The target was an archaeal orotidine 5'-phosphate decarboxylase, an enzyme of pyrimidine biosynthesis. The site was a surface of helices and loops, with a small nonpolar patch set among charged and polar side chains.

Target sequence: MRKENRLILALDETECEKAVNIAQKVNKYVDAIKINYPLVLSSGLEIVRRISTLNDVICDFKVADIPNTNRLIAEHAFSMGAKGLIVHAFTGSDSLQACIEVAKKYDASVYVVVEMSHPGALEFIQERTDDFAKLAVKCGAQGVIAPATRPERIAHIRKLVGELQILSPGVGVQGGCAKEAVANGADYVIVGRSIYTAKEPDEIACKLIHEIKEGLKERT

Starting minibinder, 94 residues: MIKKVVKIPMGLSGIVEIAVEAKNEEEAKEKLKKEFNRLFSGDVELEVLDVTIDDDEKFAEIVVKYEDGIKYKLFLELDDDDVAKRGSAKLTRI

This is the structural model for those sequences.
């Protein structure tokens, strides 16, 4: 994945042609476009191929099945041209490794969810964050997902994952800060509604790129 | 001065600490609401409506409202060091 602007669009627009238009408008500002089930379920998996002609696509499917099913899901995503797949760790080493093995076949990347920011994450996921990060490293994932809303957690995850990429969702108008996420070790920030619902999505993208550059300057 | 502290384990060795000092309980609640709003803000648009830390019964309750208006109460059982006990977090719709 390119590391020019360190910005990823989370494209959760459910109208297929509108989604493609948004992707075209912001294409030169983002290093990848993240596609999730809302768009795929409304438009069909072919939307992955269409957007892949514009930019690198990350399929945010949060894959969480047994190994054989995980292989089938990964094959579908990567054969459509995806360059990244987001996978959960809680299903264990064999399920995670199955996705990574398929990604290797396609010269693509797996990104492992290690933290989530919503209140319900405290019920199960947050107690296991360090285990998920260590498992991502052990299995040979290319990166991890850690929320931008907790910059000190990003710094902690960086220590656990070493050189793996950190992709940080949760940047909002008044929420997580792109500058602080990058300053604390995120390699990319993932931004959704602030961009794809905006009247001028390219203007919002430019502002975020500036904030990211400021965060890079705070790294010593 | 009133001190309110909640420590939330993150993995085996990490802790997120929420600690406020306030003149009274009302000010403590307002500071706690700001801290929990910051903690939970992100891709999920929500508002923290109330935070209660009960030092006698050793629990914390956080009331949140999602964008669709649906409310939840997050319950955390605390140990003697104000650390949320592992496995005690419960989210209940209200």
């Amino acid at each position: 994945m390119r590391k020019e602007n360190r910005l990823i669009l989370a494209l959760d627009e459910t109208e297929c042609e509108k989604a493609v238009n948004i992707a075209q408008k912001v294409n030169k500002y983002v290093d990848a476009i993240k596609i999730n089930y809302p768009l795929v379920l409304s438009s069909g998996l072919e939307i992955v191929r269409r957007i892949s002609t514009l930019n690198d696509v990350i399929c945010d499917f949060k894959v969480a099945d047994i190994p054989n099913t995980n292989r089938l899901i990964a094959e579908h995503a990567f054969s459509m041209g995806a360059k990244g797949l987001i996978v959960h760790a809680f299903t264990g080493s064999d399920s995670l490794q199955a996705c990574i093995e398929v990604a290797k076949k396609y010269d693509a990347s797996v990104y492992v969810v290690v933290e989530m920011s919503h209140p319900g994450a405290l019920e199960f996921i947050q107690e296991r964050t360090d285990d998920f990060a260590k498992l991502a490293v052990k299995c040979g994932a290319q990166g991890v997902i850690a929320p931008a809303t907790r910059p000190e957690r990003i710094a902690h995850i960086r220590k656990l994952v070493g050189e793996l990429q950190i992709l940080s969702p949760g940047v909002g108008v008044q929420g997580g800060c792109a500058k602080e996420a990058v300053a604390n070790g995120a390699d990319y920030v993932i931004v959704g509604r602030s961009i794809y619902t905006a009247k001028e999505p390219d203007e919002i993208a430019c502002k975020l790129i500036h904030e990211i550059k400021e965060g890079l300057k705070e790294r010593t | 001065m009133i001190k309110k502290v909640v420590k939330i384990p993150m993995g085996l060795s990490g802790i997120v600490e929420i600690a406020v000092e306030a003149k009274n309980e009302e000010e403590a609640k307002e500071k706690l609401k700001k801290e929990f709003n910051r903690l939970f803000s992100g891709d999920v648009e929500l508002e923290v409506l109330d935070v209660t830390i009960d030092d006698d019964e050793k629990f914390a309750e956080i009331v949140v409202k999602y964008e669709d208006g649906i409310k939840y109460k997050l319950f955390l059982e605390l140990d003697d060091d104000d650390v949320a006990k592992r496995g005690s977090a419960k989210l209940t719709r209200i």

The target's Pro119 and Leu122 formed that patch, covered at the start by the binder's Ile8, Phe40, Leu46, Val64 and Ala89. Nearby, binder Met10, Val16 and Leu39 lay against a surface made by target Gln126, Arg150 and Arg153. Around the edge, the binder made hydrogen bonds to target residues including Glu123, Glu127 and Asp130, and salt bridges to Arg193. All structures and changes in binding described here were computed, and none was measured.

## Design 1: M10F

M10F was predicted to bind better than the start and became the incumbent, the best design so far. On the binder's first strand, Met10 had rested against target Gln126 and Arg153. Phe10 kept both and also reached Glu115, Leu122 and Arg150, probably because a broad, rigid ring suited the nonpolar stems of these side chains. Elsewhere, binder Phe40 gained contact with target His118, while binder Arg86 eased away from target Glu127.

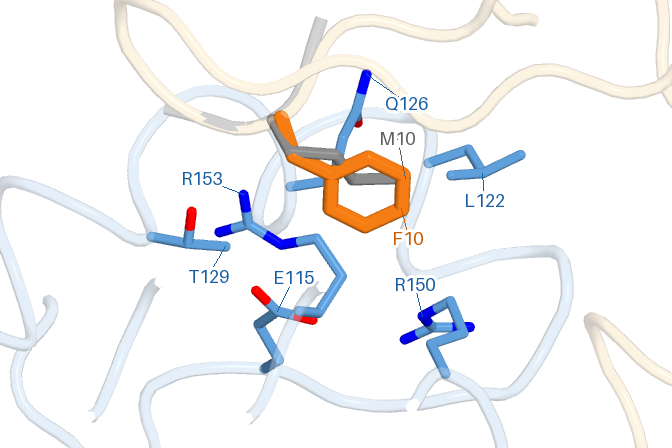
M10F, with the old side chain in gray, the new one in orange, and target residues including Leu122, Gln126, Arg150 and Arg153 in blue. In every panel, a dashed line is a polar contact in that particular model; only those that persist from model to model count as bonds in the text.

## Design 2: R86L

R86L made the modelled interaction far weaker and was discarded. The binder's loop residue Arg86 had only grazed target Glu127, yet with leucine there the binder could not be placed reliably. So faint a contact did not explain so large a loss.

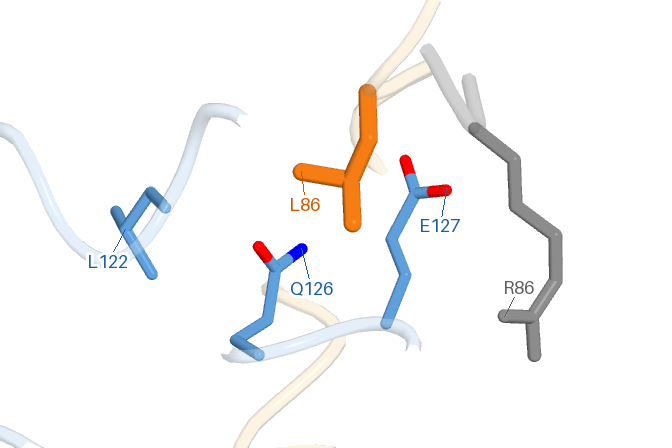
R86L overlaid on the earlier design's pose, near target Leu122, Gln126 and Glu127.

## Design 3: F10I

F10I was computed to be unfavorable, so Phe10 stayed. Binder Ile10 still met target Gln126, Arg150 and Arg153, and added a backbone hydrogen bond with Arg153, but lost Glu115 and Leu122. The shorter, branched side chain apparently could not span the same surface as the ring.

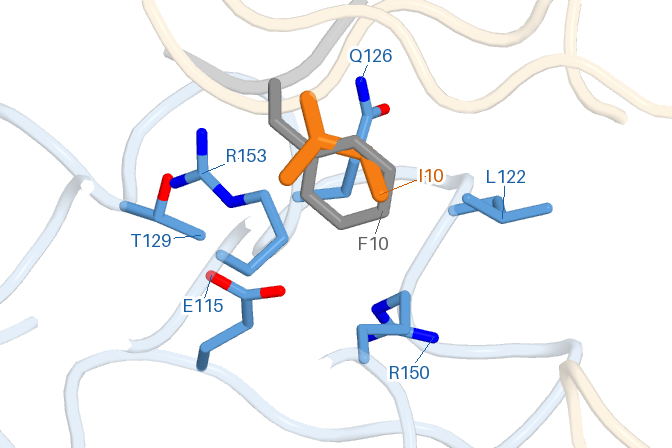
F10I among target Glu115, Leu122, Gln126, Arg150 and Arg153.

## Design 4: F10L+V44L

F10L+V44L was predicted to bind worse than the incumbent. Binder Leu10 kept target Gln126 and Arg153, with a backbone hydrogen bond to the latter, but gave up Glu115, Leu122 and Arg150. In a binder loop, Val44 had leaned on target His118, whereas Leu44 only brushed Val173 and Arg193. Both mutations lost packing, so either could have contributed.

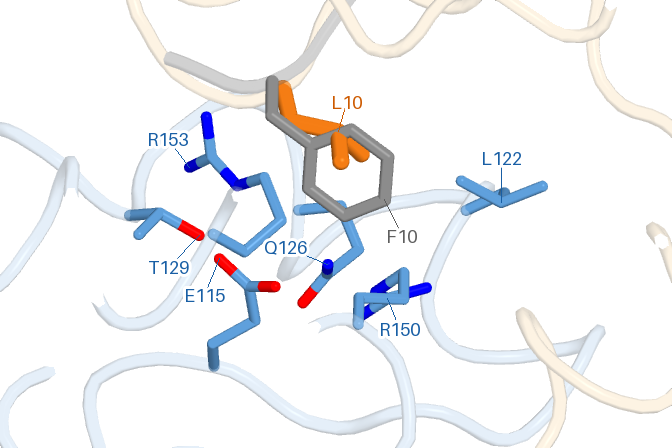
F10L beside target Glu115, Leu122, Gln126, Arg150 and Arg153.

## Design 5: R38L+L91F

With R38L+L91F, predicted binding fell sharply, and no dependable pose emerged. Arg38, on the binder's helix, had hydrogen-bonded to the backbone of target Thr149, which a leucine side chain cannot do. Binder Leu91, on the sixth strand, had packed against target Glu123 and made a backbone hydrogen bond to it. The lost donor or the bulkier ring might have been responsible, but neither was tried alone.

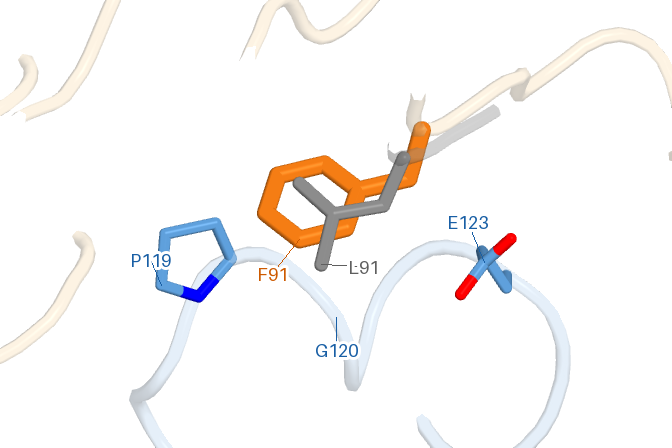
L91F near target Pro119, Gly120 and Glu123.

## Design 6: V16L

V16L was computed to be highly unfavorable. Val16, on the binder's second strand, had sat against target Arg153, and the leucine variant had no well-defined placement. Valine is compact and favors strands, so the longer leucine may have crowded this spot or supported the strand less well.

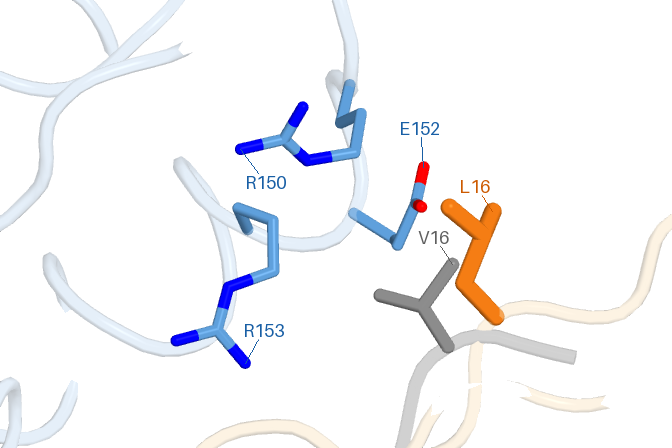
V16L beside target Arg150, Glu152 and Arg153.

## Design 7: F40K+L74T

F40K+L74T was predicted to bind far worse. Binder Phe40, on the helix, had covered target His118, Pro119 and Leu122, while binder Leu74, on the fifth strand, lay at the fringe of the same patch. The variant could not be positioned with confidence, plausibly because a charge and a hydroxyl group made poor partners for a nonpolar surface.

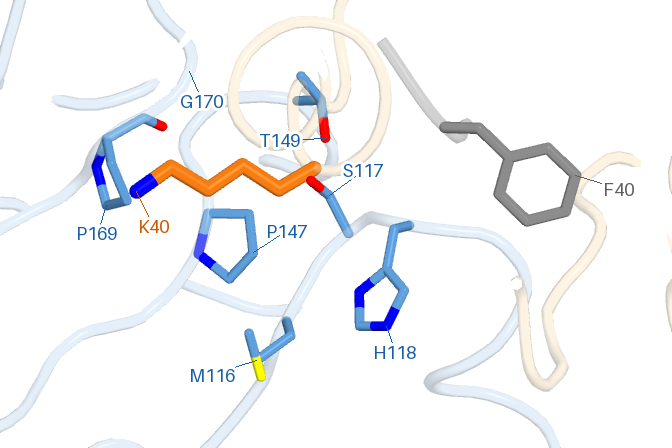
F40K overlaid on the earlier design's pose, near target Ser117, His118, Thr149 and Pro169.

## Design 8: F40V

F40V greatly weakened the modelled interaction. Without the ring of binder Phe40 over target His118, Pro119 and Leu122, no convincing complex was obtained. Since valine is also nonpolar, this suggested that the position needed size and shape as well as hydrophobicity.

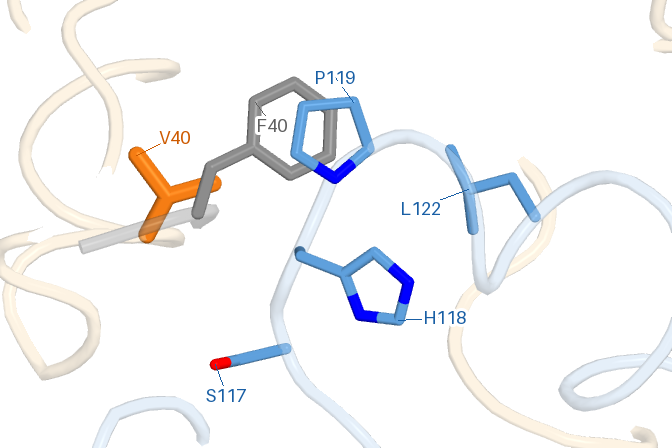
F40V superimposed on the earlier design's pose, with target His118, Pro119 and Leu122.

## Design 9: A89R+K90R

The pair A89R+K90R was computed to be strongly unfavorable, leaving the binder's placement uncertain. Binder Ala89 had tucked its methyl group against target Leu122 and Glu123, and binder Lys90 had scarcely reached Glu123. Although arginine complements glutamate in charge, there may have been too little room for it at position 89. The mutations were not separated.

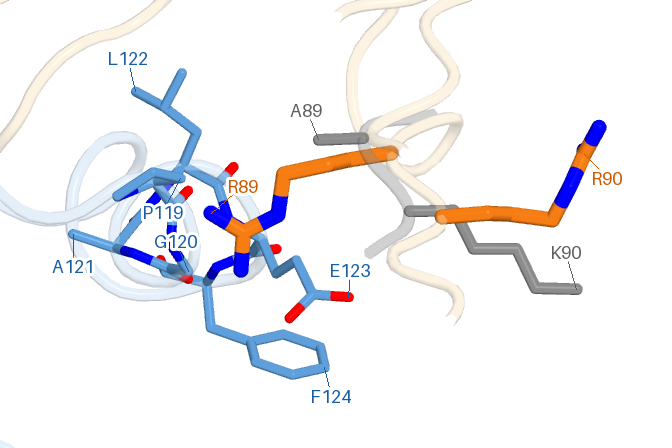
A89R+K90R overlaid on the earlier design's pose, along target Pro119 to Phe124.

## Design 10: L74R

L74R was predicted to bind much worse and gave no reliable pose. Binder Leu74 had made only glancing contact with target Pro119 and Leu122, which hardly accounted for the result. Arginine may have brought a charge too near the nonpolar patch or disturbed the binder's own core.

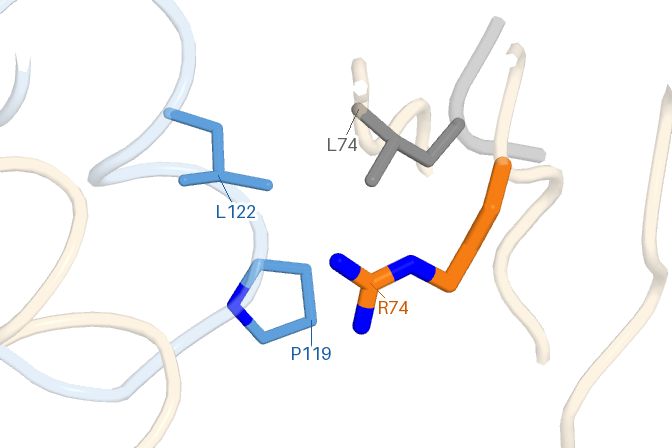
L74R superimposed on the earlier design's pose, beside target Pro119 and Leu122.

## Design 11: S41N+G42L

With S41N+G42L, the modelled interaction got weaker. Both binder loop positions stayed in marginal contact around target Thr149 and Gly170, and the larger Leu42 merely skimmed Pro147 and Pro169 as well. Meanwhile, binder Phe10 and Leu39 lost their contacts with target Arg150. New hydrogen bonds, from binder Ser13 to target Asp130 and binder Glu35 to target Arg150, apparently did not compensate.

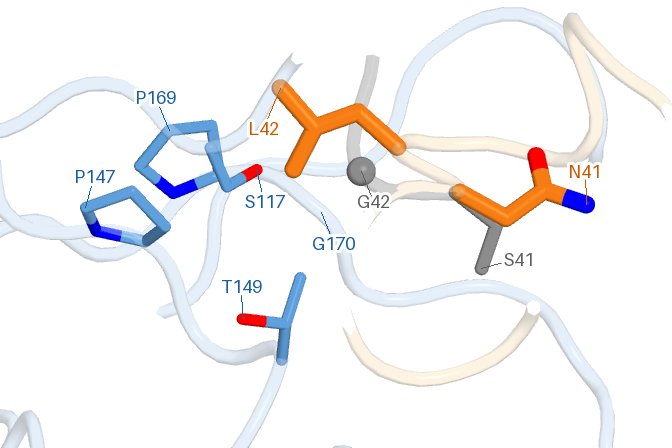
S41N+G42L near target Ser117, Pro147, Thr149, Pro169 and Gly170.

## Design 12: V16A+F40Q

V16A+F40Q brought a large drop in predicted binding, with no trustworthy pose. It trimmed the binder side chain lying on target Arg153 and put a polar amide where the ring had covered target His118, Pro119 and Leu122. Both positions had already been sensitive to single mutations, so the loss could not be assigned to just one.

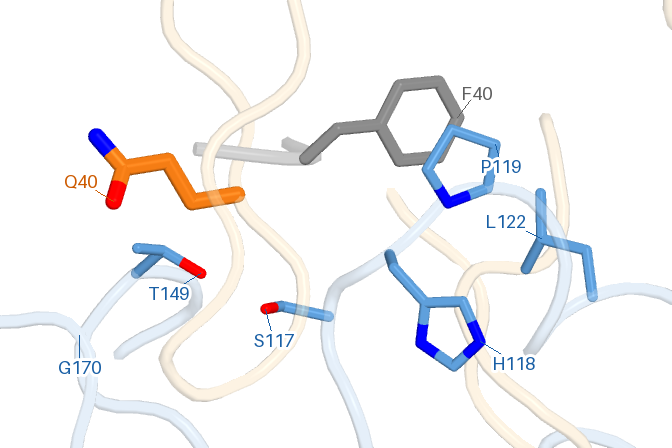
F40Q overlaid on the earlier design's pose, with target Ser117, His118, Pro119 and Leu122.

## Design 13: V44A

V44A was computed to be unfavorable. Binder Val44 had touched target His118, but Ala44 made no lasting contact, and binder Phe40 lost His118 too. Valine may have helped seat the nearby ring in addition to making its own contact.

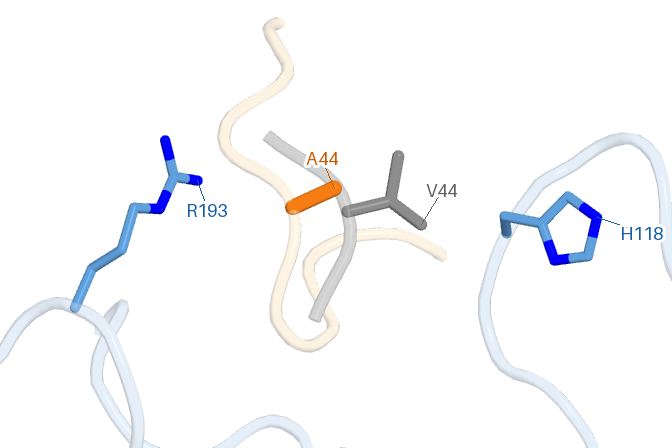
V44A with target His118 and Arg193.

## Design 14: R86F

R86F was predicted to bind far worse, and its pose remained unresolved. As with leucine, the faint contact between binder Arg86 and target Glu127 offered little explanation. The two results together suggested that this loop position tolerated nonpolar side chains poorly.

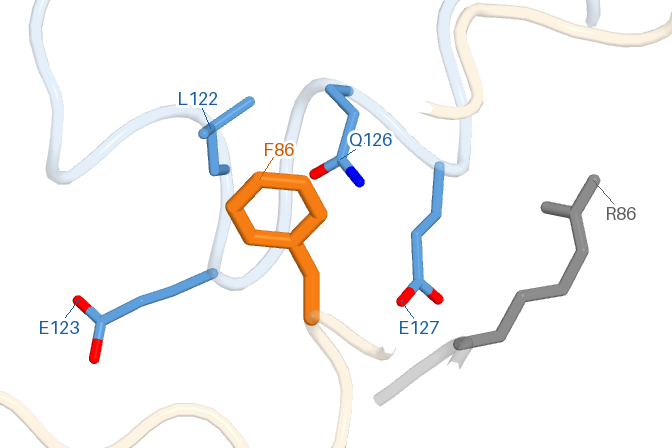
R86F superimposed on the earlier design's pose, near target Glu123, Gln126 and Glu127.

## Design 15: Y66D+A89K

Y66D+A89K left the modelled interaction much weaker, without a credible placement. Tyr66, on the binder's fourth strand, had lightly touched target His118 and Pro119, and binder Ala89 had fitted against target Leu122 and Glu123. Both mutations put charges beside the nonpolar patch, a possible cause, though the effect at position 89 was again not isolated.

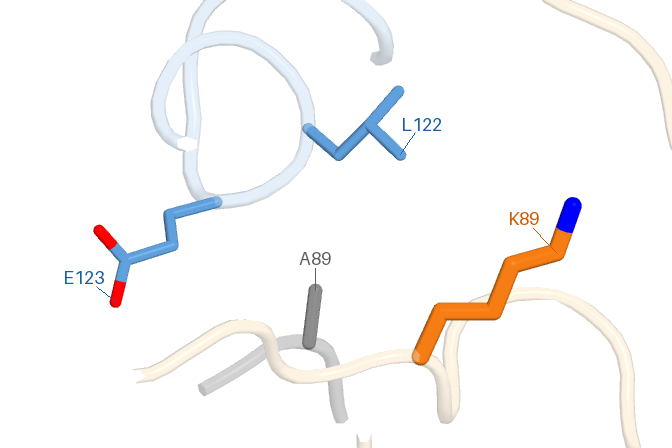
A89K overlaid on the earlier design's pose, beside target Leu122 and Glu123.

## Design 16: L39F

L39F was computed to be favorable and joined M10F in the incumbent. On the binder's helix, Leu39 had packed against target Arg150 and made a backbone hydrogen bond to it. Phe39 preserved both interactions and extended to target Leu122, while binder Val16 gained contact with target Glu152. The larger ring probably filled the space between the arginine and the nonpolar patch more fully.

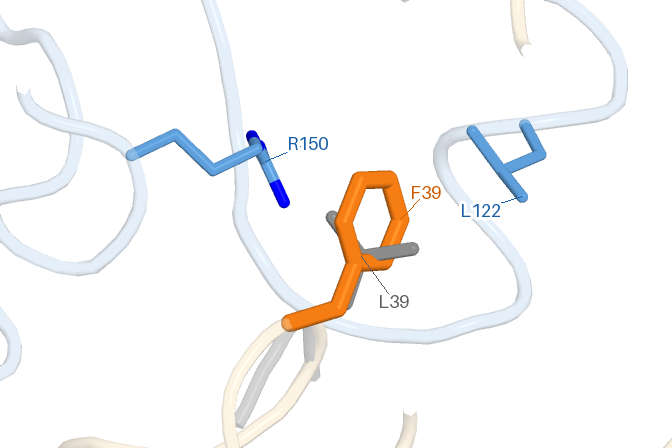
L39F with target Leu122 and Arg150.

## Design 17: E45D

E45D left predicted binding essentially unchanged and was not adopted. Binder Glu45, in a loop, had lain against target Arg193, which the shorter Asp45 hardly reached. With the negative charge retained, that packing seemed to matter little.

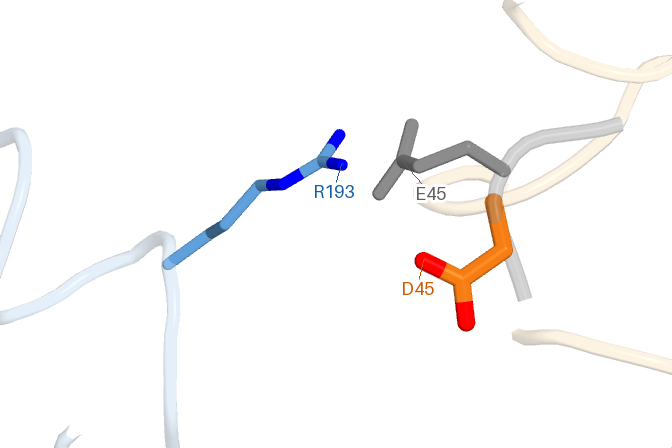
E45D beside target Arg193.

## Design 18: L12D+G14S

L12D+G14S was predicted to bind far better, and both mutations were kept. The binder's loop residue Leu12 had only grazed target Asp130. Asp12 made a backbone hydrogen bond to it and a salt bridge with Lys134, although it also sat near the like charges of Asp130 and Asp131. On the binder's second strand, Gly14 had scarcely met target Arg153, whereas Ser14 hydrogen-bonded to it and rested on His156.

Together, these additions apparently outweighed any repulsion and the loss of contact between binder Ile8 and target Leu122. Neither mutation could be credited alone.

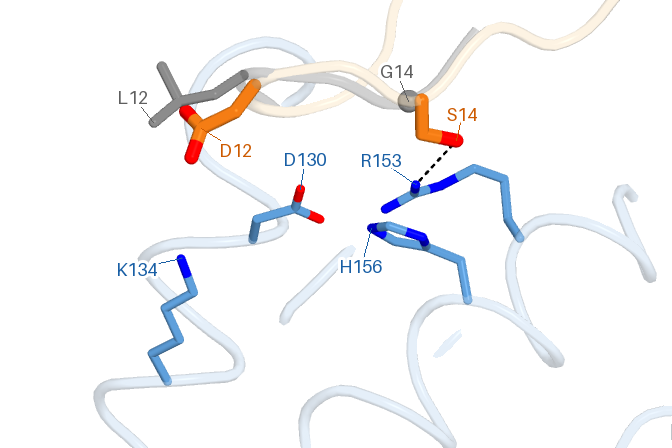
L12D+G14S with target Asp130, Lys134, Arg153 and His156.

## The resulting binder

Design 18, carrying M10F+L12D+G14S+L39F, was the best overall. It was predicted to bind far better than the start, and its interface was modelled with confidence.

Final sequence: MIKKVVKIPFGDSSIVEIAVEAKNEEEAKEKLKKEFNRFFSGDVELEVLDVTIDDDEKFAEIVVKYEDGIKYKLFLELDDDDVAKRGSAKLTRI

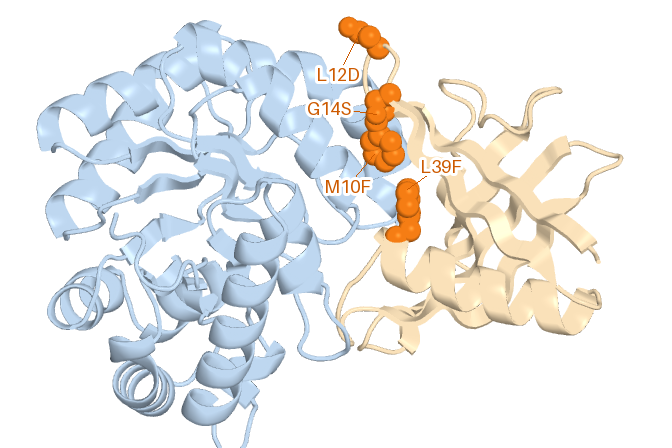
The whole final complex, with the target in pale blue, the binder in pale orange, and side chains that differ from the start as orange spheres.

## What the predictions favored

The predictions favored an aromatic center on the binder. Phe10 spanned the target surface from Leu122 to Arg153, and Phe40 covered His118, Pro119 and Leu122. Smaller nonpolar replacements were computed to be unfavorable at both positions. Binder Phe39 lay on target Arg150, although its contact with Leu122 did not persist in the final model.

At the target's charged rim, the predictions favored short polar side chains, with binder Asp12 and Ser14 as a pair facing target Lys134, Arg153 and His156. Valine was the best residue tried at binder positions 16 and 44, even though Val44 was not among the final contacts. Position 45 accepted either acidic residue.

The changes to avoid were a smaller side chain at binder position 10 or 40, arginine at 74, and a nonpolar replacement for Arg86, whose role remained unexplained. Long basic residues at 89, added bulk at 41 and 42, and R38L+L91F also accompanied weaker predicted binding, but that evidence came only from paired mutations.